# Design review: a minibinder against dihydrofolate reductase

The target is dihydrofolate reductase from Alphaproteobacteria, the enzyme that reduces dihydrofolate to tetrahydrofolate. The site spans helix, strand and loop surfaces, mixing hydrophobic and charged residues.

Target sequence: MSGKNTVRQLTSIVAIDLRGAIGCDNTLPWRLKNDMAFFREKTIGNTVIMGRKTYNSIGSKPLPRRNNIVLSHNSVLFEAVPTCQLVLSVDEALYRAEQNADEEIFVIGGAQTYEQFDSLVDRYLVTIVDHEVPDTDAFLSSSVLESFREWRRVEVASFQASADQDEFAFSIFEVSAPDGEARRRAREQIIERYAAKVVARKAQPKNPKAALTISQDAFAF

Starting binder, 93 residues: MSAALRRDLADAETLLEIVRRFPGVFGPADVRYFERLHERVRRGERFTPEDLRFVVVAQLKFPRTFGVPYEAGNEAGIREAEARYAEQRRAAR

Predicted complex (target, then binder):
């Protein structure tokens, strides 16, 4: 709140193949040790936001040494632990992420989650794998793809295929939104709006309708 | 023609330019697809989601050829990366 001037950087981190098929490090039919190391280097000590399906695909256990936020439409069968929170909306995810005492926030998948944050992220870290995954229906949305077309890109790493490290060659790109200030302001407004809901919920009368029927003075209607 | 359709057309033309400048990077089926894509866009059709996936991946690999923004001062590295990618893709086919 008053101790921060701006919200932290929000980054979507994603791997795609030559046909644009999405993968995450632990759900691809290949192994890219250097891409996994890059992912860890960027995300360790920071907050990660993921969808419920992605959380389940990594074994329903939080990524170690990170503050985990799982975005889901409901809380059914979710086991809360200190380093992993369930949230029910993008607004809640942003609010909870900003409570963490770390430096960056990463959206780590899946396809729907990338789309939900597309208008809000400052940048993408995109791995392009020199491979074509057969028979997939997981792709970045058209709105995300349109964003890439106009944004500034920098190749931050490139790796050759090797028998013991990376099954395929790949490159990693930083793709940066040109309107980062507007995006940060939008996130600030979302967080403020959600914080107001939290305050209003805590300010609800102590005696809800059911409690008011117990005593007239404790019942004070 | 809308600005969005002009951009689609320019990118479709650039895919065909890559075919000419980097022989063998794309197989015959992909080249036919790019030719049909160019014709569809010339007739006023916007890119489909599949078209966008092709274009975005190509723009990341050939940013100089597409004329998209990249880190200033890295021109030689980008030119070498485009050539390296083209060779790797030819070998993988």
């Amino acid at each position: 709140m008053s101790g921060k001037n701006t919200v932290r950087q929000l980054t979507s981190i994603v791997a795609i193949d030559l046909r644009g098929a999405i993968g995450c490090d632990n759900t691809l039919p290949w192994r890219l040790k250097n891409d996994m190391a890059f992912f860890r280097e960027k995300t360790i000590g920071n907050t990660v936001i993921m969808g419920r399906k992605t959380y389940n695909s990594i074994g329903s256990k939080p990524l170690p040494r990170r503050n985990n936020i799982v975005l889901s439409h409901n809380s059914v069968l979710f086991e809360a632990v200190p380093t992993c929170q369930l949230v029910l909306s993008v607004d809640e995810a942003l609010y909870r992420a900003e409570q963490n005492a770390d430096e960056e926030i990463f959206v780590i998948g899946g396809a729907q989650t990338y789309e939900q944050f597309d208008s809000l992220v400052d940048r993408y870290l995109v791995t392009i794998v020199d491979h074509e995954v057969p028979d997939t229906d997981a792709f970045l949305s058209s709105s995300v793809l349109e964003s890439f077309r106009e944004w500034r890109r920098v190749e931050v790493a490139s790796f050759q295929a090797s028998a013991d490290q990376d099954e395929f060659a790949f490159s990693i790109f930083e793709v940066s939104a040109p309107d980062g200030e507007a995006r940060r302001r939008a996130r600030e407004q979302i967080i403020e709006r959600y914080a107001a809901k939290v305050v209003a919920r805590k300010a609800q009368p102590k005696n809800p309708k059911a409690a008011l029927t117990i005593s007239q003075d404790a019942f004070a209607f | 023609m809308s600005a969005a359709l002009r951009r689609d057309l320019a990118d479709a033309e650039t895919l065909l330019e890559i075919v000419r400048r980097f022989p063998g990077v794309f197989g015959p089926a992909d080249v036919r697809y790019f030719e049909r894509l160019h014709e569809r866009v010339r007739r006023g059709e916007r890119f489909t989601p599949e078209d966008l996936r092709f274009v975005v991946v190509a723009q990341l690999k050939f940013p100089r050829t597409f004329g998209v923004p990249y880190e200033a001062g890295n021109e030689a590295g980008i030119r070498e990366a485009e050539a390296r990618y083209a060779e790797q893709r030819r070998a993988a086919r």

At the start, the binder's helix 3 lies across target Leu18, Ile128, Leu145, Phe148 and Phe173, while helix 1 meets target Arg149 and Glu150. Each step mutates the template, meaning the best design so far. All structures and changes in binding described here come from computation, and none has been measured.

## 1. T14F

With T14F, the binder is predicted to hold the target about as firmly. Neither threonine nor phenylalanine at this helix 1 position makes lasting contact with the target, so the ring seems to have nothing to work with. The template is unchanged.

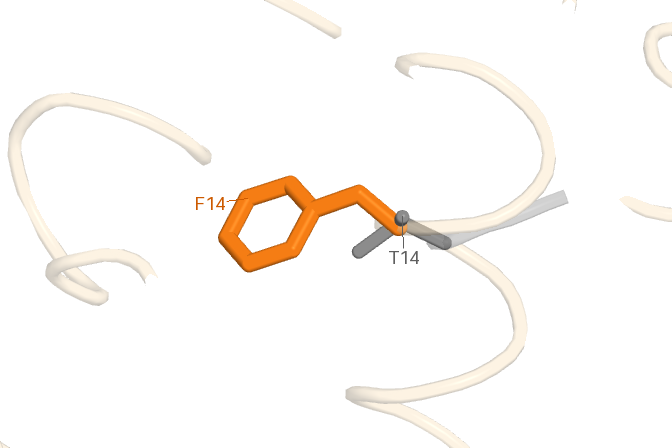
T14F, with the old side chain gray and the new one orange; target residues, blue in close-ups, are too distant to appear. Here and below, any dashes link polar atoms that lie close in one sampled model; the discussion ignores those that don't recur across predictions.

## 2. D8R, D11K, Q88M

In predicted binding, the D8R/D11K/Q88M variant falls far short of the template. In helix 1, binder Asp8 and Asp11 both form salt bridges with target Arg149, whereas Gln88 in helix 4 only grazes the target. The variant has no reliable bound structure and is dropped. Placing two positive charges beside an arginine is a likely cause, though no mutation is tested alone.

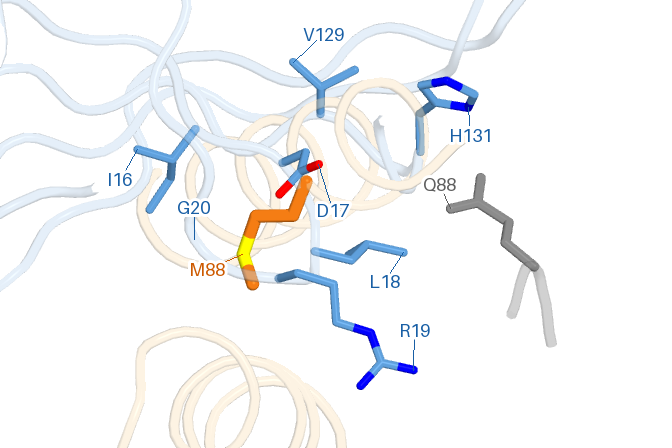
Q88M, with the variant overlaid on the template's pose, near target Leu18, Arg19, Val129 and His131.

## 3. D8R, R53Y, L60H

Next to the template, the D8R/R53Y/L60H variant is expected to bind far worse. Besides the Asp8 salt bridge, two contacts on the binder's helix 3 are at stake: Arg53 hydrogen-bonds to the backbone of target Arg19, and Leu60 rests against target Ile128 and Phe173, where polar histidine may fit poorly. The variant cannot be placed with confidence and is set aside.

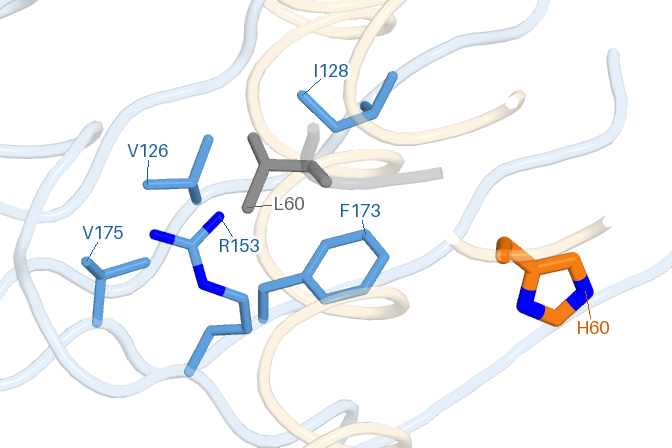
L60H, with the variant overlaid on the template's pose, near target Val126, Ile128, Arg153 and Phe173.

## 4. D11L

When D11L is introduced, the modelled complex is far weaker. Leucine cannot replace the salt bridge from binder Asp11 to target Arg149, and no dependable pose emerges. This single mutation suggests that the acid helps anchor helix 1, so the template keeps it.

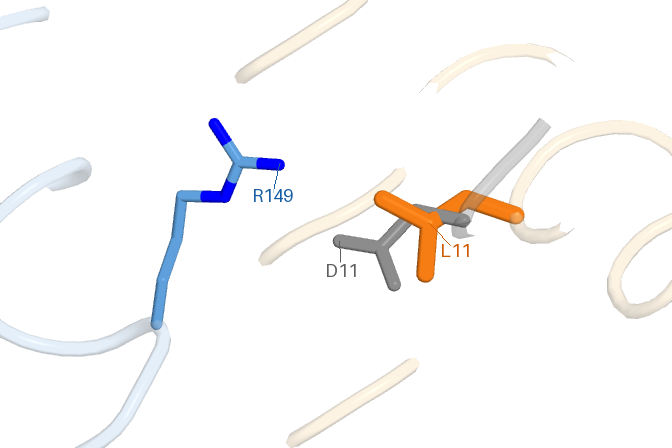
D11L beside target Arg149.

## 5. F62Y, P63A, E87R

With F62Y, P63A and E87R, the binder is predicted to hold the target far more firmly. In helix 3, binder Pro63 lies against target Arg153, whereas Ala63 meets target Phe173. Binder positions 62 and 87 have no persistent contact before or after.

The pose shifts. Binder Gln59 leaves target Arg149 and hydrogen-bonds to target Arg153, while Arg149 gains a hydrogen bond from the backbone of binder Arg7 and a contact with binder Val56. The salt bridge between binder Arg46 and target Glu146 is lost. Removing a proline may let helix 3 settle better, but the credit cannot be divided. All three mutations enter the template.

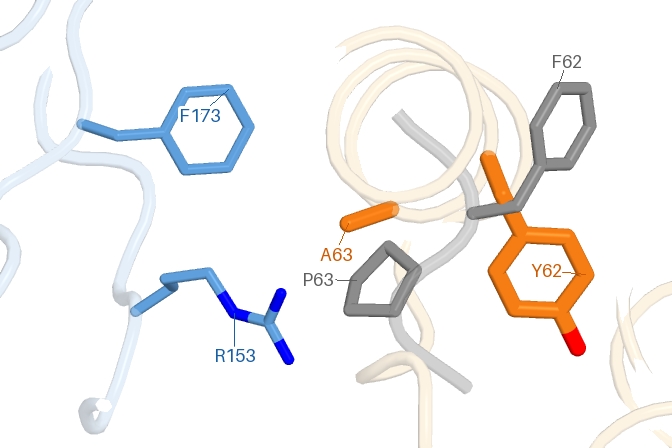
P63A and F62Y with target Arg153 and Phe173.

## 6. R64M

The R64M variant outperforms the template in computed binding. In helix 3, binder Arg64 forms a salt bridge with target Asp130 and touches Ser171 and Phe173. Methionine gives up the charge pair but still contacts all three, and adds target Ile128 and Phe170. This largely hydrophobic patch appears to reward nonpolar coverage more than the salt bridge. R64M is carried forward.

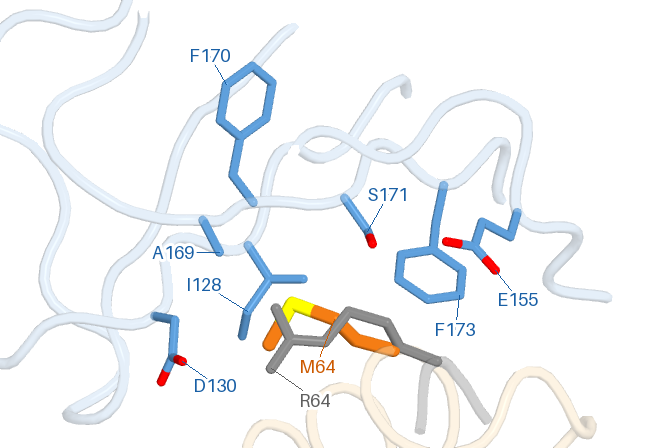
R64M among target Ile128, Asp130, Phe170, Ser171 and Phe173.

## 7. Q59D

Compared with the template, the Q59D variant is predicted to bind far worse. Binder Gln59, in helix 3, both lies along target Arg153 and hydrogen-bonds to it. Aspartate makes a salt bridge instead, and binder Met64 loses touch with target Phe170. Stripping water from a short carboxylate may cost more than the charge pair returns. The mutation is dropped.

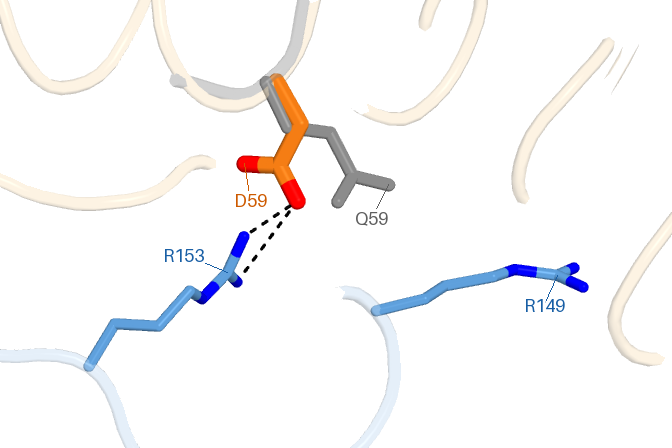
Q59D with target Arg149 and Arg153.

## 8. L52R, R53H, Q59E

When L52R, R53H and Q59E are introduced, the computed complex is much weaker. In the template, binder Leu52 covers target Ser142, Leu145 and Glu146, and binder Arg53 engages target Arg19, Gly20 and Phe139. The variant alters both and again puts an acid at position 59. Any of these helix 3 changes could explain why no trustworthy pose is found, and none is kept.

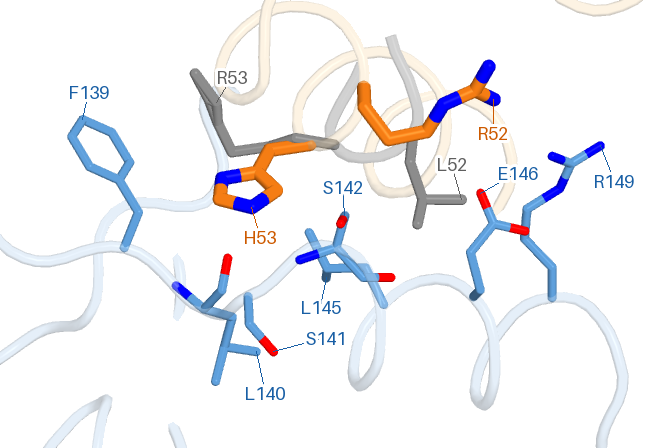
R53H and L52R near target Phe139, Ser142, Leu145 and Glu146.

## 9. R7Y, P49K, V56E

With R7Y, P49K and V56E, the binder is expected to hold the target far less firmly. Binder Val56 nestles against target Leu145, Phe148 and Arg149, whereas Glu56 sits by the like-charged target Glu146. Binder Tyr7 loses the arginine's links to target Arg149 and Glu150, and position 49 loses a marginal contact.

The binder moves, and both helix 1 salt bridges to target Arg149 break. An acid in a nonpolar spot is a plausible cause, though not isolated here. The template stands.

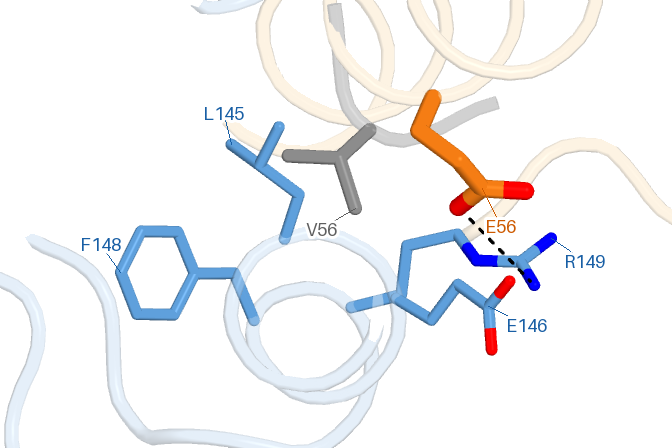
V56E with target Leu145, Glu146, Phe148 and Arg149.

## 10. Y70L

The Y70L variant underperforms the template in predicted binding. Either residue at this loop position only brushes target Arg153. Binder Met64 loses its contact with target Ile128, but the local contacts do not explain the result. The tyrosine stays.

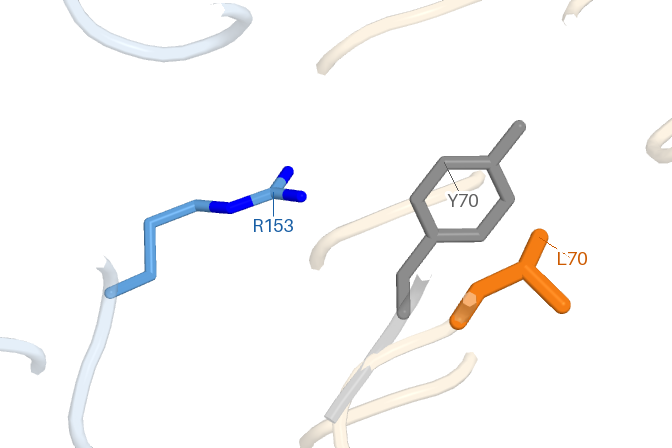
Y70L beside target Arg153.

## 11. P28A, R87E

Next to the template, the P28A/R87E variant is modelled to bind about equally well. These positions, in helices 2 and 4, have no sustained target contact in either form. Since R87E restores the starting residue, binder Arg87 probably contributes little to the gain in step 5. Neither mutation is adopted.

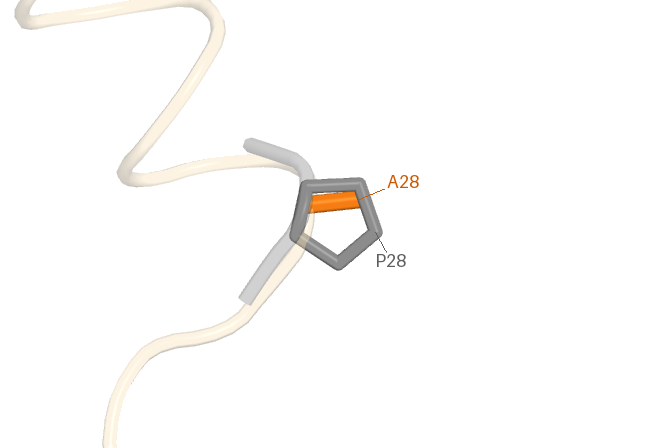
P28A, with no target residue near enough to draw.

## 12. R7Q, F47V, Y70W

When R7Q, F47V and Y70W are introduced, the predicted complex is far weaker. Binder Arg7 and the loop residue Phe47 both engage target Arg149 in the template, but none of the three new residues holds a target contact. The pose changes, and binder Asp8 and Asp11 lose their salt bridges. The residues around target Arg149 may depend on one another, although Y70W could also contribute. The variant is discarded.

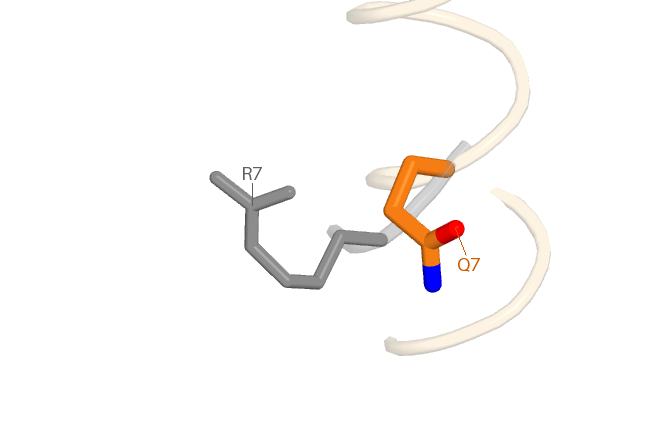
R7Q, with the old binder overlaid on the new pose and no target residue within drawing range.

## 13. D11T, L52A, Y70E

With D11T, L52A and Y70E, the binder's computed hold on the target is far less firm. The mutations remove an acid paired with target Arg149, shorten the side chain covering target Leu145, and replace the loop tyrosine with a charge. No convincing pose results. Step 4 suggests that losing binder Asp11 could be enough, and the template is retained.

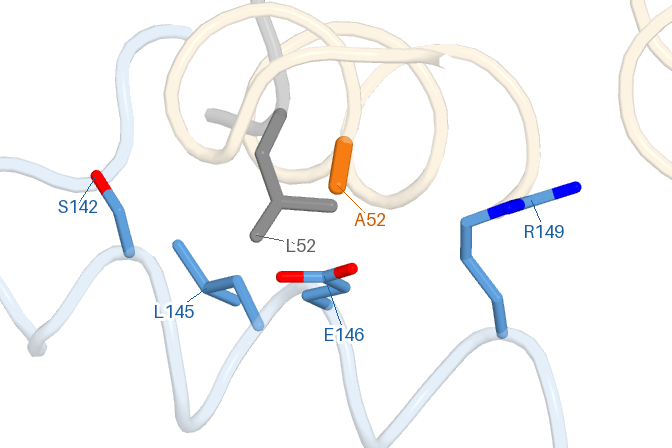
L52A with target Ser142, Leu145, Glu146 and Arg149.

## 14. D11E, R46K, A63M

The D11E/R46K/A63M variant roughly parallels the template in modelled binding. Binder Glu11 preserves the salt bridge with target Arg149, while Lys46 lacks the old arginine's close approach to that like charge. Binder Met63 keeps the contact with target Phe173 and adds Arg153. Unless the effects cancel, charge matters more than length at position 11, and position 63 has room to spare. The template does not change.

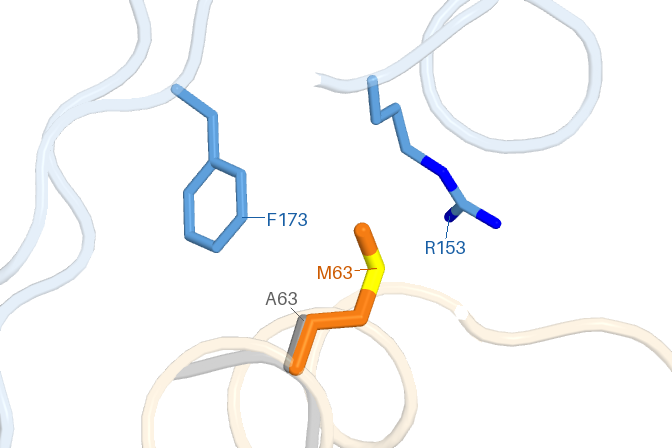
A63M with target Arg153 and Phe173.

## 15. E50D, Q59M

Against the template, the E50D/Q59M variant is predicted to bind better. Binder Met59 trades glutamine's hydrogen bond with target Arg153 for packing against target Arg149, and the backbone of binder Tyr70 now hydrogen-bonds to target Arg153. Position 50, also in helix 3, makes no stable contact with either acid. Methionine is therefore the likelier contributor, though it is not tested alone. Both mutations join the template.

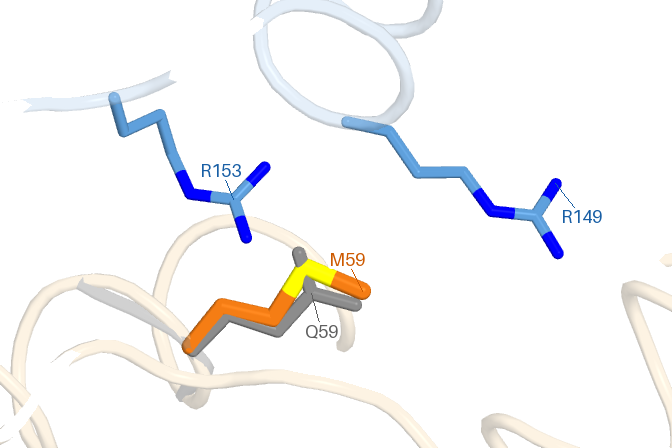
Q59M with target Arg149 and Arg153.

## 16. V56D

When V56D is introduced, the complex is expected to be far weaker. Binder Val56 sits against target Leu145, Phe148 and Arg149, and with aspartate there the binder cannot be reliably placed. Together with step 9, this suggests that the spot resists burying an acid, even beside an arginine. Valine stays.

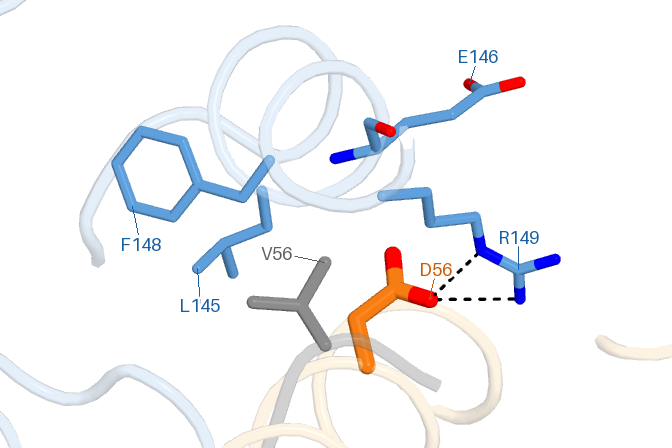
V56D among target Leu145, Glu146, Phe148 and Arg149.

## 17. D11W, M64K

With D11W and M64K, the binder is predicted to hold the target much less firmly. Tryptophan removes a salt bridge to target Arg149, and lysine returns a charge to the patch around target Ile128 and Phe173. No credible pose is obtained. Steps 4 and 6 give reason to suspect both mutations, and neither is kept.

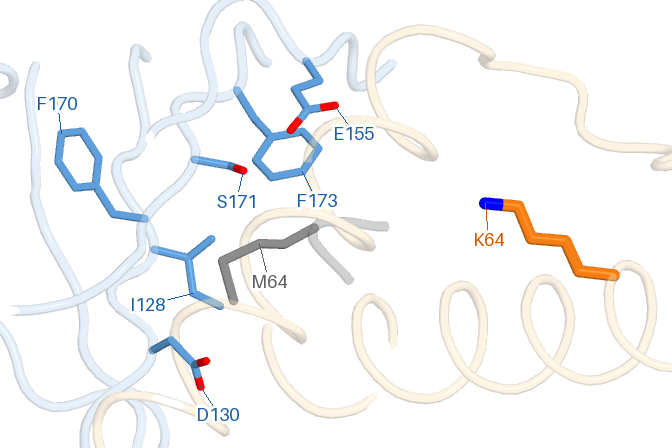
M64K, with the variant overlaid on the template's pose, near target Ile128, Asp130, Phe170 and Phe173.

## The final design

The best design is the template from step 15, carrying E50D, Q59M, F62Y, P63A, R64M and E87R. Its interface is modelled with confidence, and its predicted binding is far better than that of the starting binder.

Final sequence: MSAALRRDLADAETLLEIVRRFPGVFGPADVRYFERLHERVRRGERFTPDDLRFVVVAMLKYAMTFGVPYEAGNEAGIREAEARYARQRRAAR

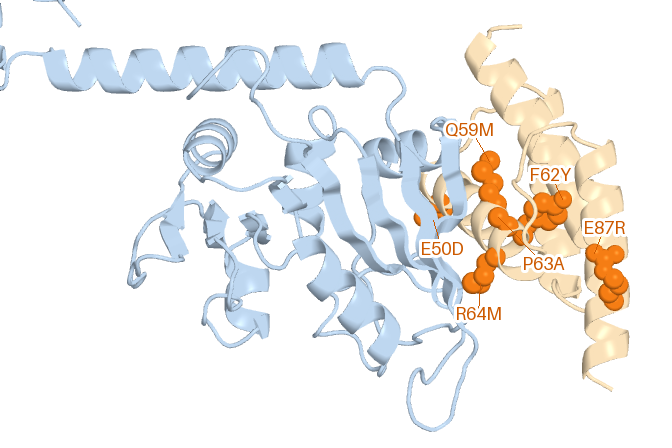
The final complex, with the target pale blue, the binder pale orange and side chains that differ from the start as orange spheres.

## What this target wants

The predictions favor a binder that surrounds target Arg149. Binder Asp8 and Asp11 supply salt bridges, Arg7 a backbone hydrogen bond, and Phe47, Val56 and Met59 nonpolar contact. Position 11 appears to need an acid: glutamate is tolerated, while every variant without an acid there fares far worse.

They also favor a mostly hydrophobic face on helix 3. Binder Leu52 and Val56 cover the area around target Leu145, binder Val57 meets target Leu18, and binder Leu60 and Met64 cover target Ile128 and Phe173. Alanine or methionine suits position 63, and binder Arg53 adds a hydrogen bond to the target's backbone at Arg19. Binder positions 7, 8, 47, 52, 53, 60 and 63 change only in combinations, so their individual importance is less certain.

The changes to avoid are acids at binder positions 56 and 59, a positive charge at 64, and replacement of Tyr70. At positions 59 and 64, the predictions prefer designs with methionine even though a charged residue can form a salt bridge there.